# Mutating a minibinder against a Pseudomonas plasmid stabilization protein

The target is a plasmid stabilization system protein from Pseudomonas. Its site combines a helical region with neighbouring loops and is rich in basic side chains.

Target sequence: MAQYRISNAARTDIVDILRSSQLQFSDAARHRYQALILTALQEIAALPQRIGTAGRDDVAPGLRSYHLTHSRQSARQSRAYVKKPRHIVFYRVLTGDVIEVVRLLHDAMDVQLHFPEEQ

Starting binder, 92 residues: SEAEEEARADFRALLRAGRAFGFDSEVLAVIDRGERLFRRYEAGEGTLSSAVRSMIAALKRLGRNDPKLEEYIDHLDEALALAEEVEEAQRQ

In silico complex, binder last:
Amino acid sequence: MAQYRISNAARTDIVDILRSSQLQFSDAARHRYQALILTALQEIAALPQRIGTAGRDDVAPGLRSYHLTHSRQSARQSRAYVKKPRHIVFYRVLTGDVIEVVRLLHDAMDVQLHFPEEQ
Amino acid sequence: SEAEEEARADFRALLRAGRAFGFDSEVLAVIDRGERLFRRYEAGEGTLSSAVRSMIAALKRLGRNDPKLEEYIDHLDEALALAEEVEEAQRQ
């Protein structure tokens, strides 16, 4: 079975994204974005080098990225779906084909500021 | 129905959200018009989708290069799609 774990930092990122969506827009917006995030994580776990993924060793060793826009059609449950996702999933592939979700960052953010050089 | 109430609540929340972002008076005037169209719809005049669509068109005509307004419009597009889906189901 495809498996992933969510780091504490990524969990905080997800909570903040969904809370912001609900508070700044609507409950319906939050539900659509939550479905999008869940779908994306399941898809990355199923095929970690699927279309839309990229290696990001320039940011940190072994890091990969996946923009949520690549899951918007598969996350669609109705005509109303997230049309312009704005976040990128950062993850690593661990031994045993488990995905570690490291961060979810807005696509306008400076990625280097969110990944310390020391690991 | 639950779907129809969700579509109404989505647009209602977006009208409230739009007033909270600190947009300029021209954007706020469009939001005021959207609210008036929404109230007409609640009274049985027109459709929810026509109210949302009119608001989106007016906001786009302002031609702002403002990322927060663009994000607001994106959410209105999603609300429009929800309204259209509900209305299509009701025509059956």

Binder helices 1 and 4 meet the site. Binder Leu14, Phe21, Glu71 and His75 surround target Phe25, while binder Asp10 and Glu78 form salt bridges with target Arg32. Every structure and outcome here is a prediction, with no measurement behind it. Below, residues belong to the binder unless labelled as the target's, and each candidate is compared with its parent sequence, the best design so far.

## 1. Asp10Gln and Leu82Asp

Together, Asp10Gln and Leu82Asp are predicted to reduce affinity. Asp10 hydrogen-bonds to target Ser26 and pairs with target Arg32; neutral Gln10 loses the serine and keeps only a hydrogen bond to the arginine. Asp82 gains a salt bridge to that arginine, apparently too little to compensate.

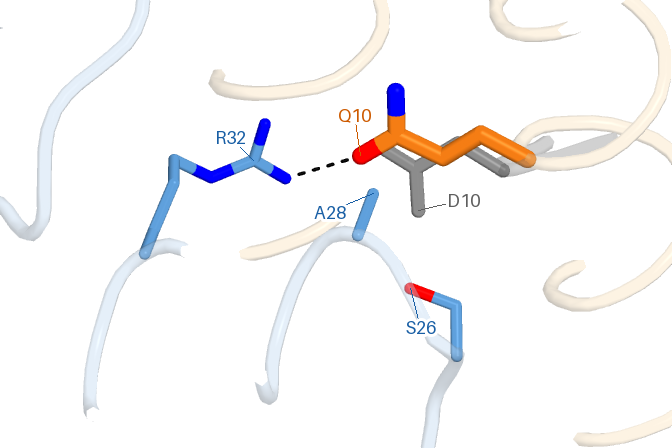
Asp10Gln near target Ser26, Ala28 and Arg32, with the old side chain gray, the new one orange and the target blue. Dashes in these pictures mark polar contacts in a single prediction; the text goes by what most predictions agree on, which may be fewer bonds.

## 2. Leu37Ala and Lys60Arg

Leu37Ala and Lys60Arg are expected to raise affinity. Neither position, on helices 2 and 3 respectively, touches the target consistently before or after, so the contacts do not explain the gain. Both mutations enter the parent sequence.

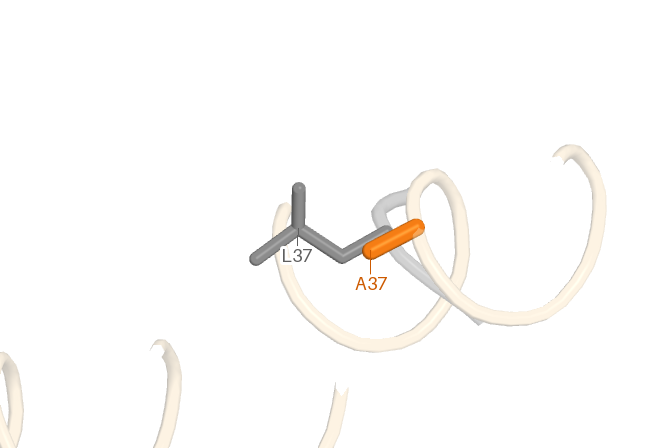
Leu37Ala, with no target residue close enough to draw.

## 3. Leu14Tyr and Glu70Ser

The sequence containing Leu14Tyr and Glu70Ser is modelled to bind far more loosely. Leu14 rests against target Phe25, whereas Glu70 only grazes target Lys84. A larger, more polar tyrosine may not fit beside the phenyl ring, but there is no reliable pose to check.

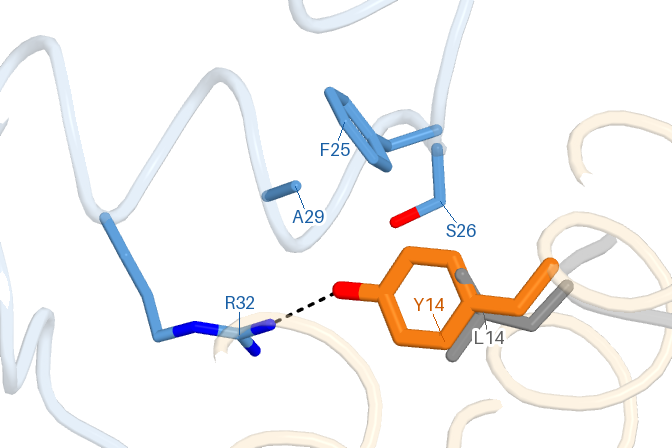
Leu14Tyr with target Phe25, Ser26, Ala29 and Arg32.

## 4. Ala20Arg

There is reason to expect that Ala20Arg makes binding stronger. Alanine here on helix 1 makes no lasting contact, but arginine reaches far enough to hydrogen-bond to the backbone of target Leu23. Lys68 also gains a hydrogen bond to target Gln24, so this edge of the site is probably better secured. Arg20 is carried forward.

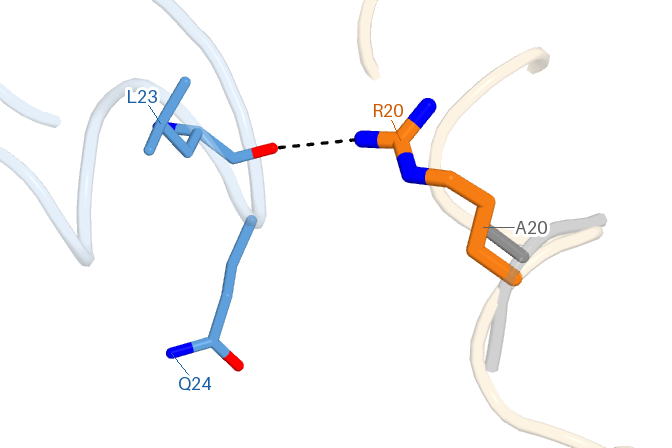
Ala20Arg with target Leu23 and Gln24.

## 5. Leu14Phe and Asp77Asn

For binding, Leu14Phe with Asp77Asn is predicted to be very harmful. The candidate cannot be placed on the target with confidence. Asp77 has no stable partner across the parent interface, so suspicion falls on the added bulk beside target Phe25.

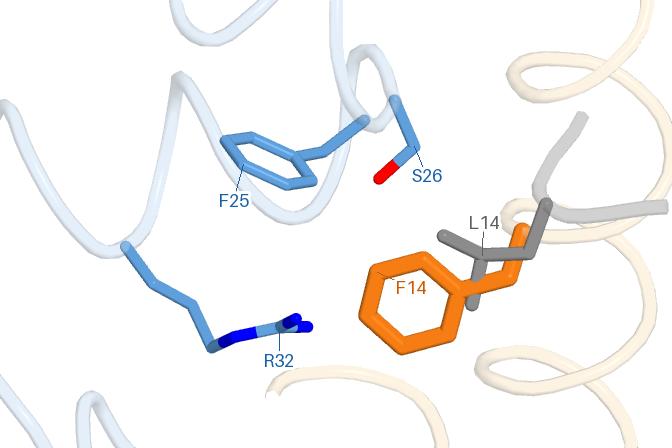
Leu14Phe with target Phe25, Ser26 and Arg32.

## 6. Leu14Ile and Glu78Gln

The Leu14Ile and Glu78Gln variant has a much lower computed affinity. Isoleucine, branched nearer the backbone, all but loses contact with target Phe25. Gln78 trades the salt bridge to target Arg32 for a hydrogen bond and lets go of the target Lys83 backbone. Either mutation could be responsible.

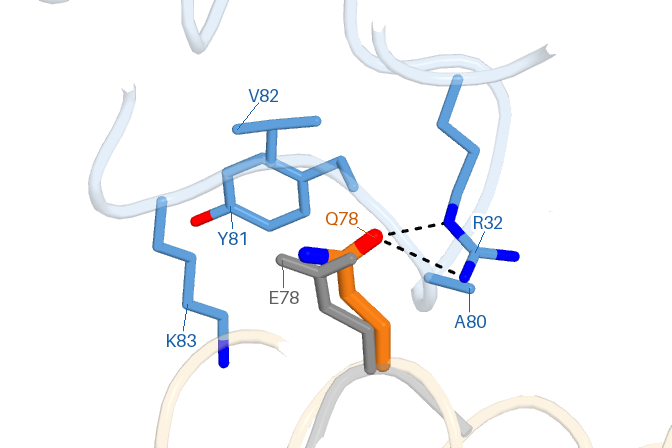
Glu78Gln with target Arg32, Tyr81, Val82 and Lys83.

## 7. Phe21Leu and Leu82Asp

Phe21Leu and Leu82Asp are expected to raise affinity. Leu21 gives up target Gln24 but stays against target Phe25, where Ala17 and Tyr72 now join it. On helix 4, Asp82 turns a glancing contact with target Arg32 into a salt bridge. Closer packing and charge pairing may both help, though their shares cannot be separated. Both mutations enter the parent sequence.

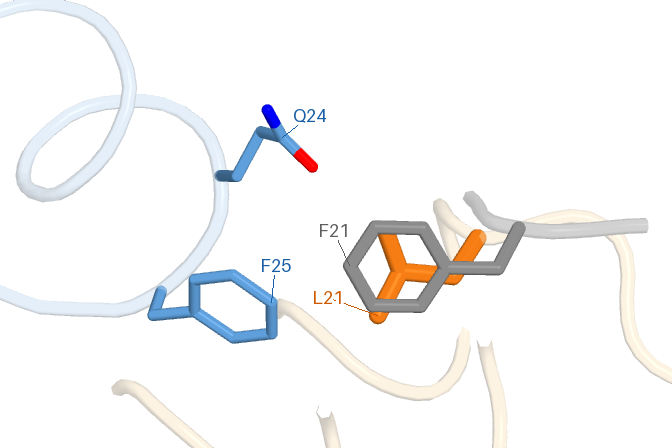
Phe21Leu with target Gln24 and Phe25.

## 8. Glu78Gly

The sequence containing Glu78Gly is modelled to bind more loosely. Glu78 pairs with target Arg32, lies along target Tyr81 to Lys83 and hydrogen-bonds to that lysine's backbone, linking the site's helix and loop. Glycine leaves only marginal contact, and a new salt bridge from Glu70 to target Lys84 does not appear to make up for it.

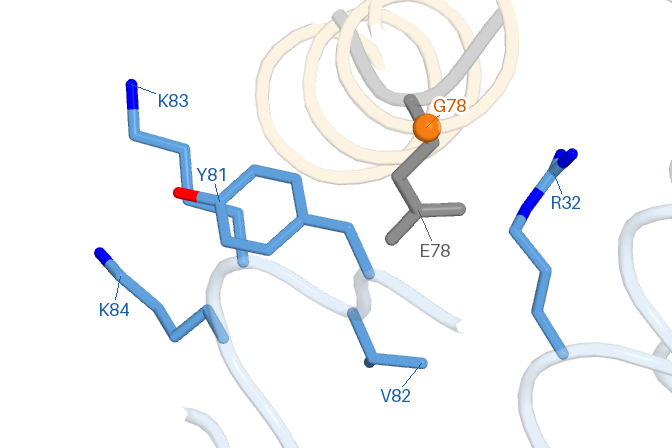
Glu78Gly with target Arg32 and Tyr81 to Lys84.

## 9. Leu14Phe and Glu71Phe

We can expect Leu14Phe with Glu71Phe to make binding much weaker. Both new rings contact target Phe25, but Leu21 no longer does, and Lys68 and Asp74 lose their bonds to target Gln24 and Arg86, respectively. The extra aromatic bulk seems to displace useful neighbours.

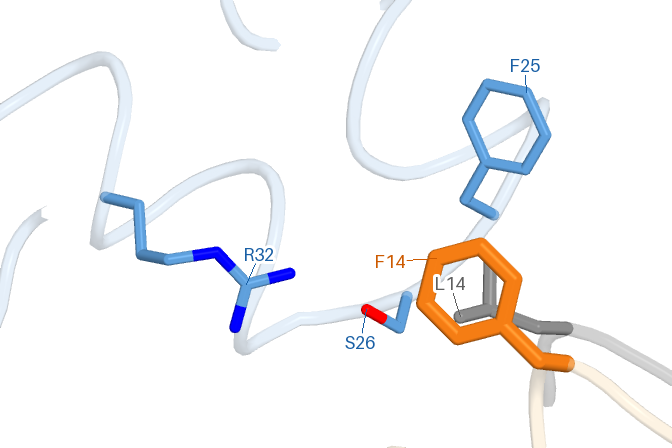
Leu14Phe beside target Phe25, Ser26 and Arg32.

## 10. Asp10Glu and Arg36Glu

Asp10Glu with Arg36Glu is predicted to be very harmful to binding. Glu10 keeps the salt bridge to target Arg32 but, one methylene longer, loses the hydrogen bond to target Ser26. Ala17 and Leu21 also come away from target Phe25. Length may therefore matter at position 10, although the charge reversal at position 36, outside the interface, could contribute.

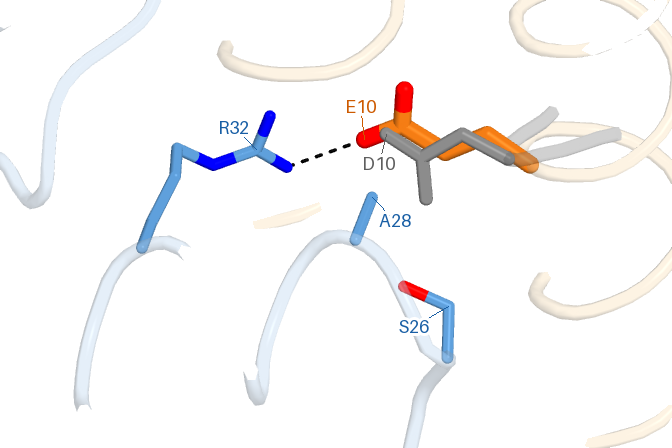
Asp10Glu with target Ser26, Ala28 and Arg32.

## 11. Ala17Tyr and His75Trp

Together, Ala17Tyr and His75Trp sharply reduce computed affinity. Both parent residues lie against target Phe25, and both replacements are larger. Crowding is plausible, but no dependable complex emerges to show it.

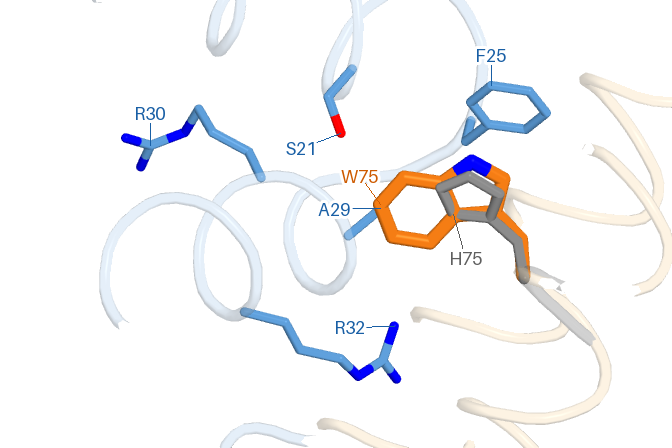
His75Trp laid onto the parent's pose, with target Ser21, Phe25, Ala29, Arg30 and Arg32.

## 12. Leu14Thr and Ala79Tyr

Leu14Thr and Ala79Tyr are expected to lower affinity greatly. Threonine offers target Phe25 less hydrophobic surface, and tyrosine adds bulk where alanine just brushes target Arg32. With the pose uncertain, either remains a possible cause.

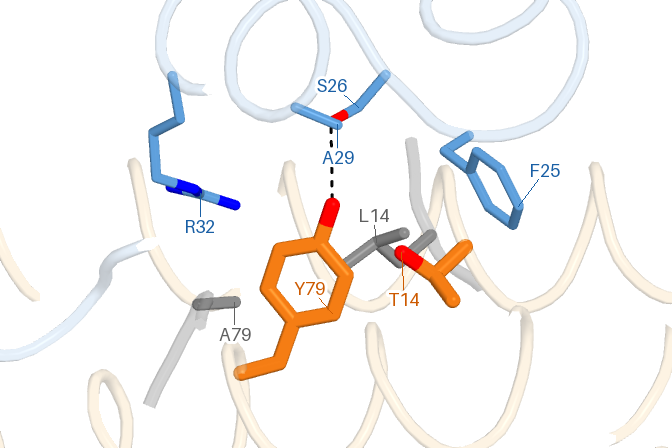
Leu14Thr and Ala79Tyr with target Phe25, Ser26, Ala29 and Arg32.

## 13. Asp10Thr and Ala79Gln

The sequence containing Asp10Thr and Ala79Gln is modelled to bind far more loosely. Threonine cannot supply aspartate's charge to target Arg32, and glutamine may crowd the same arginine. Both ideas rest on the parent structure, since this candidate has no trustworthy placement.

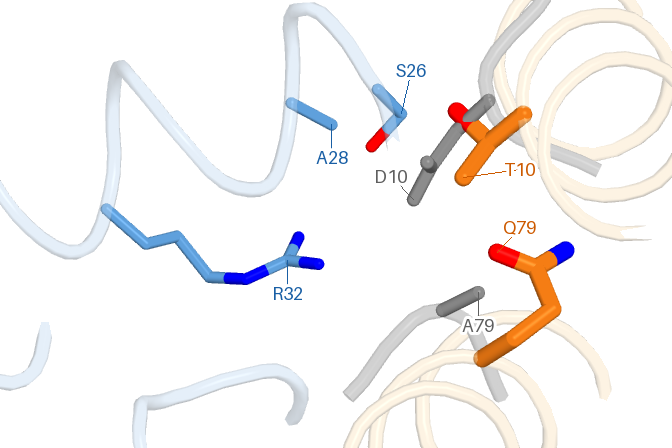
Asp10Thr and Ala79Gln with target Ser26, Ala28 and Arg32.

## 14. Asp10Gln and Glu78Tyr

There is reason to expect that Asp10Gln with Glu78Tyr makes binding much weaker. Tyr78 preserves glutamate's packing and its hydrogen bond to the target Lys83 backbone. However, neither position now forms a salt bridge with target Arg32, and Gln10 loses target Ser26. Retained packing seems a poor substitute for these polar contacts.

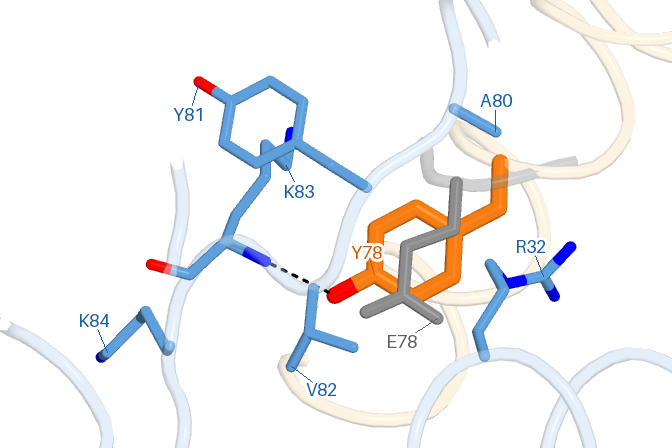
Glu78Tyr with target Arg32 and Ala80 to Lys84.

## 15. Glu78Trp and Asp82Trp

For binding, Glu78Trp with Asp82Trp is predicted to be very damaging. Acidic partners of target Arg32 give way to bulky, neutral indoles on adjacent turns of helix 4. Lost charge and poor fit are both likely, but the binding geometry is unresolved.

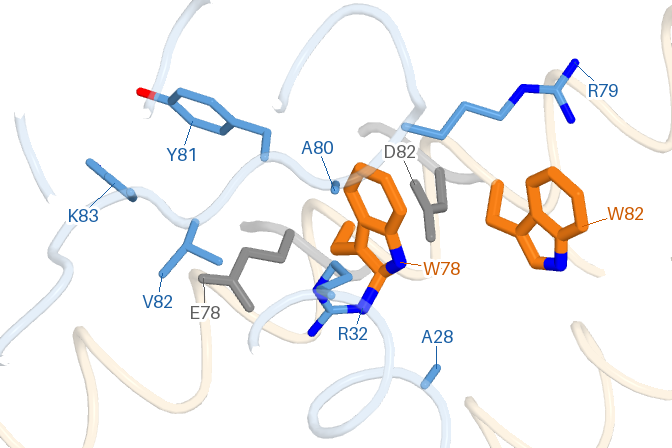
Glu78Trp and Asp82Trp with target Ala28, Arg32 and Arg79 to Lys83.

## 16. Asp10Gln

Asp10Gln alone causes a large drop in predicted affinity. Glutamine still touches target Ala28 and hydrogen-bonds to target Arg32, but the salt bridge and the bond to target Ser26 are gone. Ala17 and Leu21 also leave target Phe25, as they do in the Asp10Glu candidate. This suggests that aspartate helps position helix 1 as well as supplying charge.

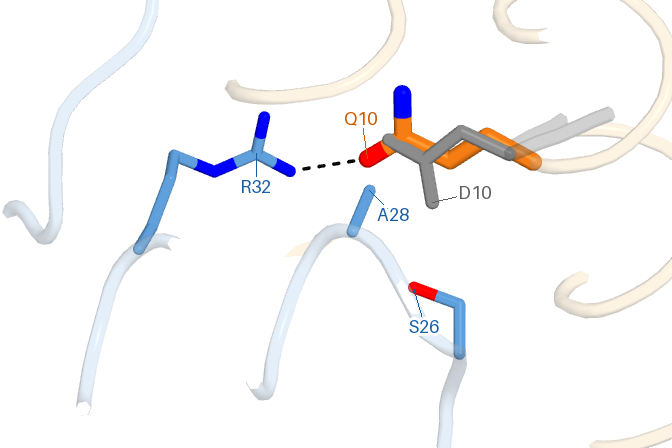
Asp10Gln with target Ser26, Ala28 and Arg32.

## 17. Tyr72Trp

Tyr72Trp is expected to leave affinity about the same. Either aromatic side chain lies against target Phe25, so this position seems to have room for a larger ring without gaining from it. The parent sequence keeps tyrosine.

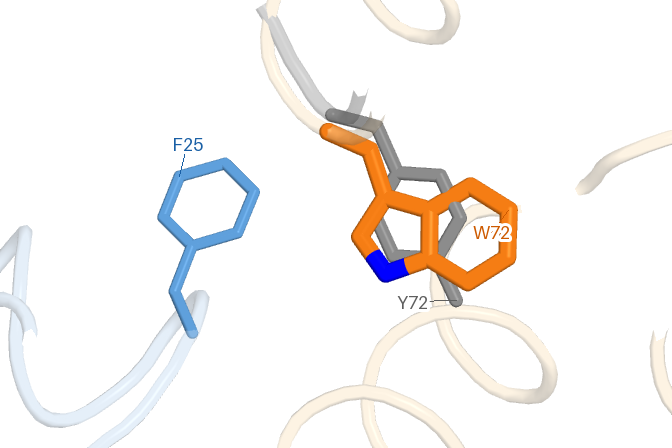
Tyr72Trp with target Phe25.

## The final design and what the target wants

Candidate 7 is the best overall, carrying Ala20Arg, Phe21Leu, Leu37Ala, Lys60Arg and Leu82Asp. It is predicted to bind far better than the starting binder, and its interface is modelled with confidence.

Final sequence: SEAEEEARADFRALLRAGRRLGFDSEVLAVIDRGERAFRRYEAGEGTLSSAVRSMIAALRRLGRNDPKLEEYIDHLDEALADAEEVEEAQRQ

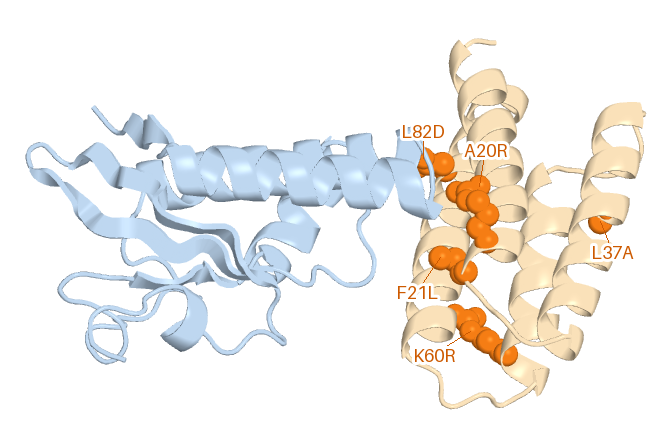
The final complex, with the target pale blue, the binder pale orange and side chains that differ from the start as orange spheres.

The predictions favor acidic side chains around target Arg32. Single mutations support aspartate at binder position 10, which also reaches target Ser26, and glutamate at 78, which also holds the target Lys83 backbone. Asp82 fits the same pattern, though it is never tested alone. At the edge of the site, they favor arginine at 20, reaching the backbone of target Leu23.

Around target Phe25, they favor a close-fitting cradle of binder Leu14, Ala17, Leu21, Glu71 and His75, with tyrosine or tryptophan at 72. Every candidate replacing Leu14 fares far worse, although each carries a second mutation. On this computed evidence, avoid removing the acids, changing the shape of Leu14, or adding bulk at 17, 71, 75 or 79, remembering that those enlargements are also seen only in pairs.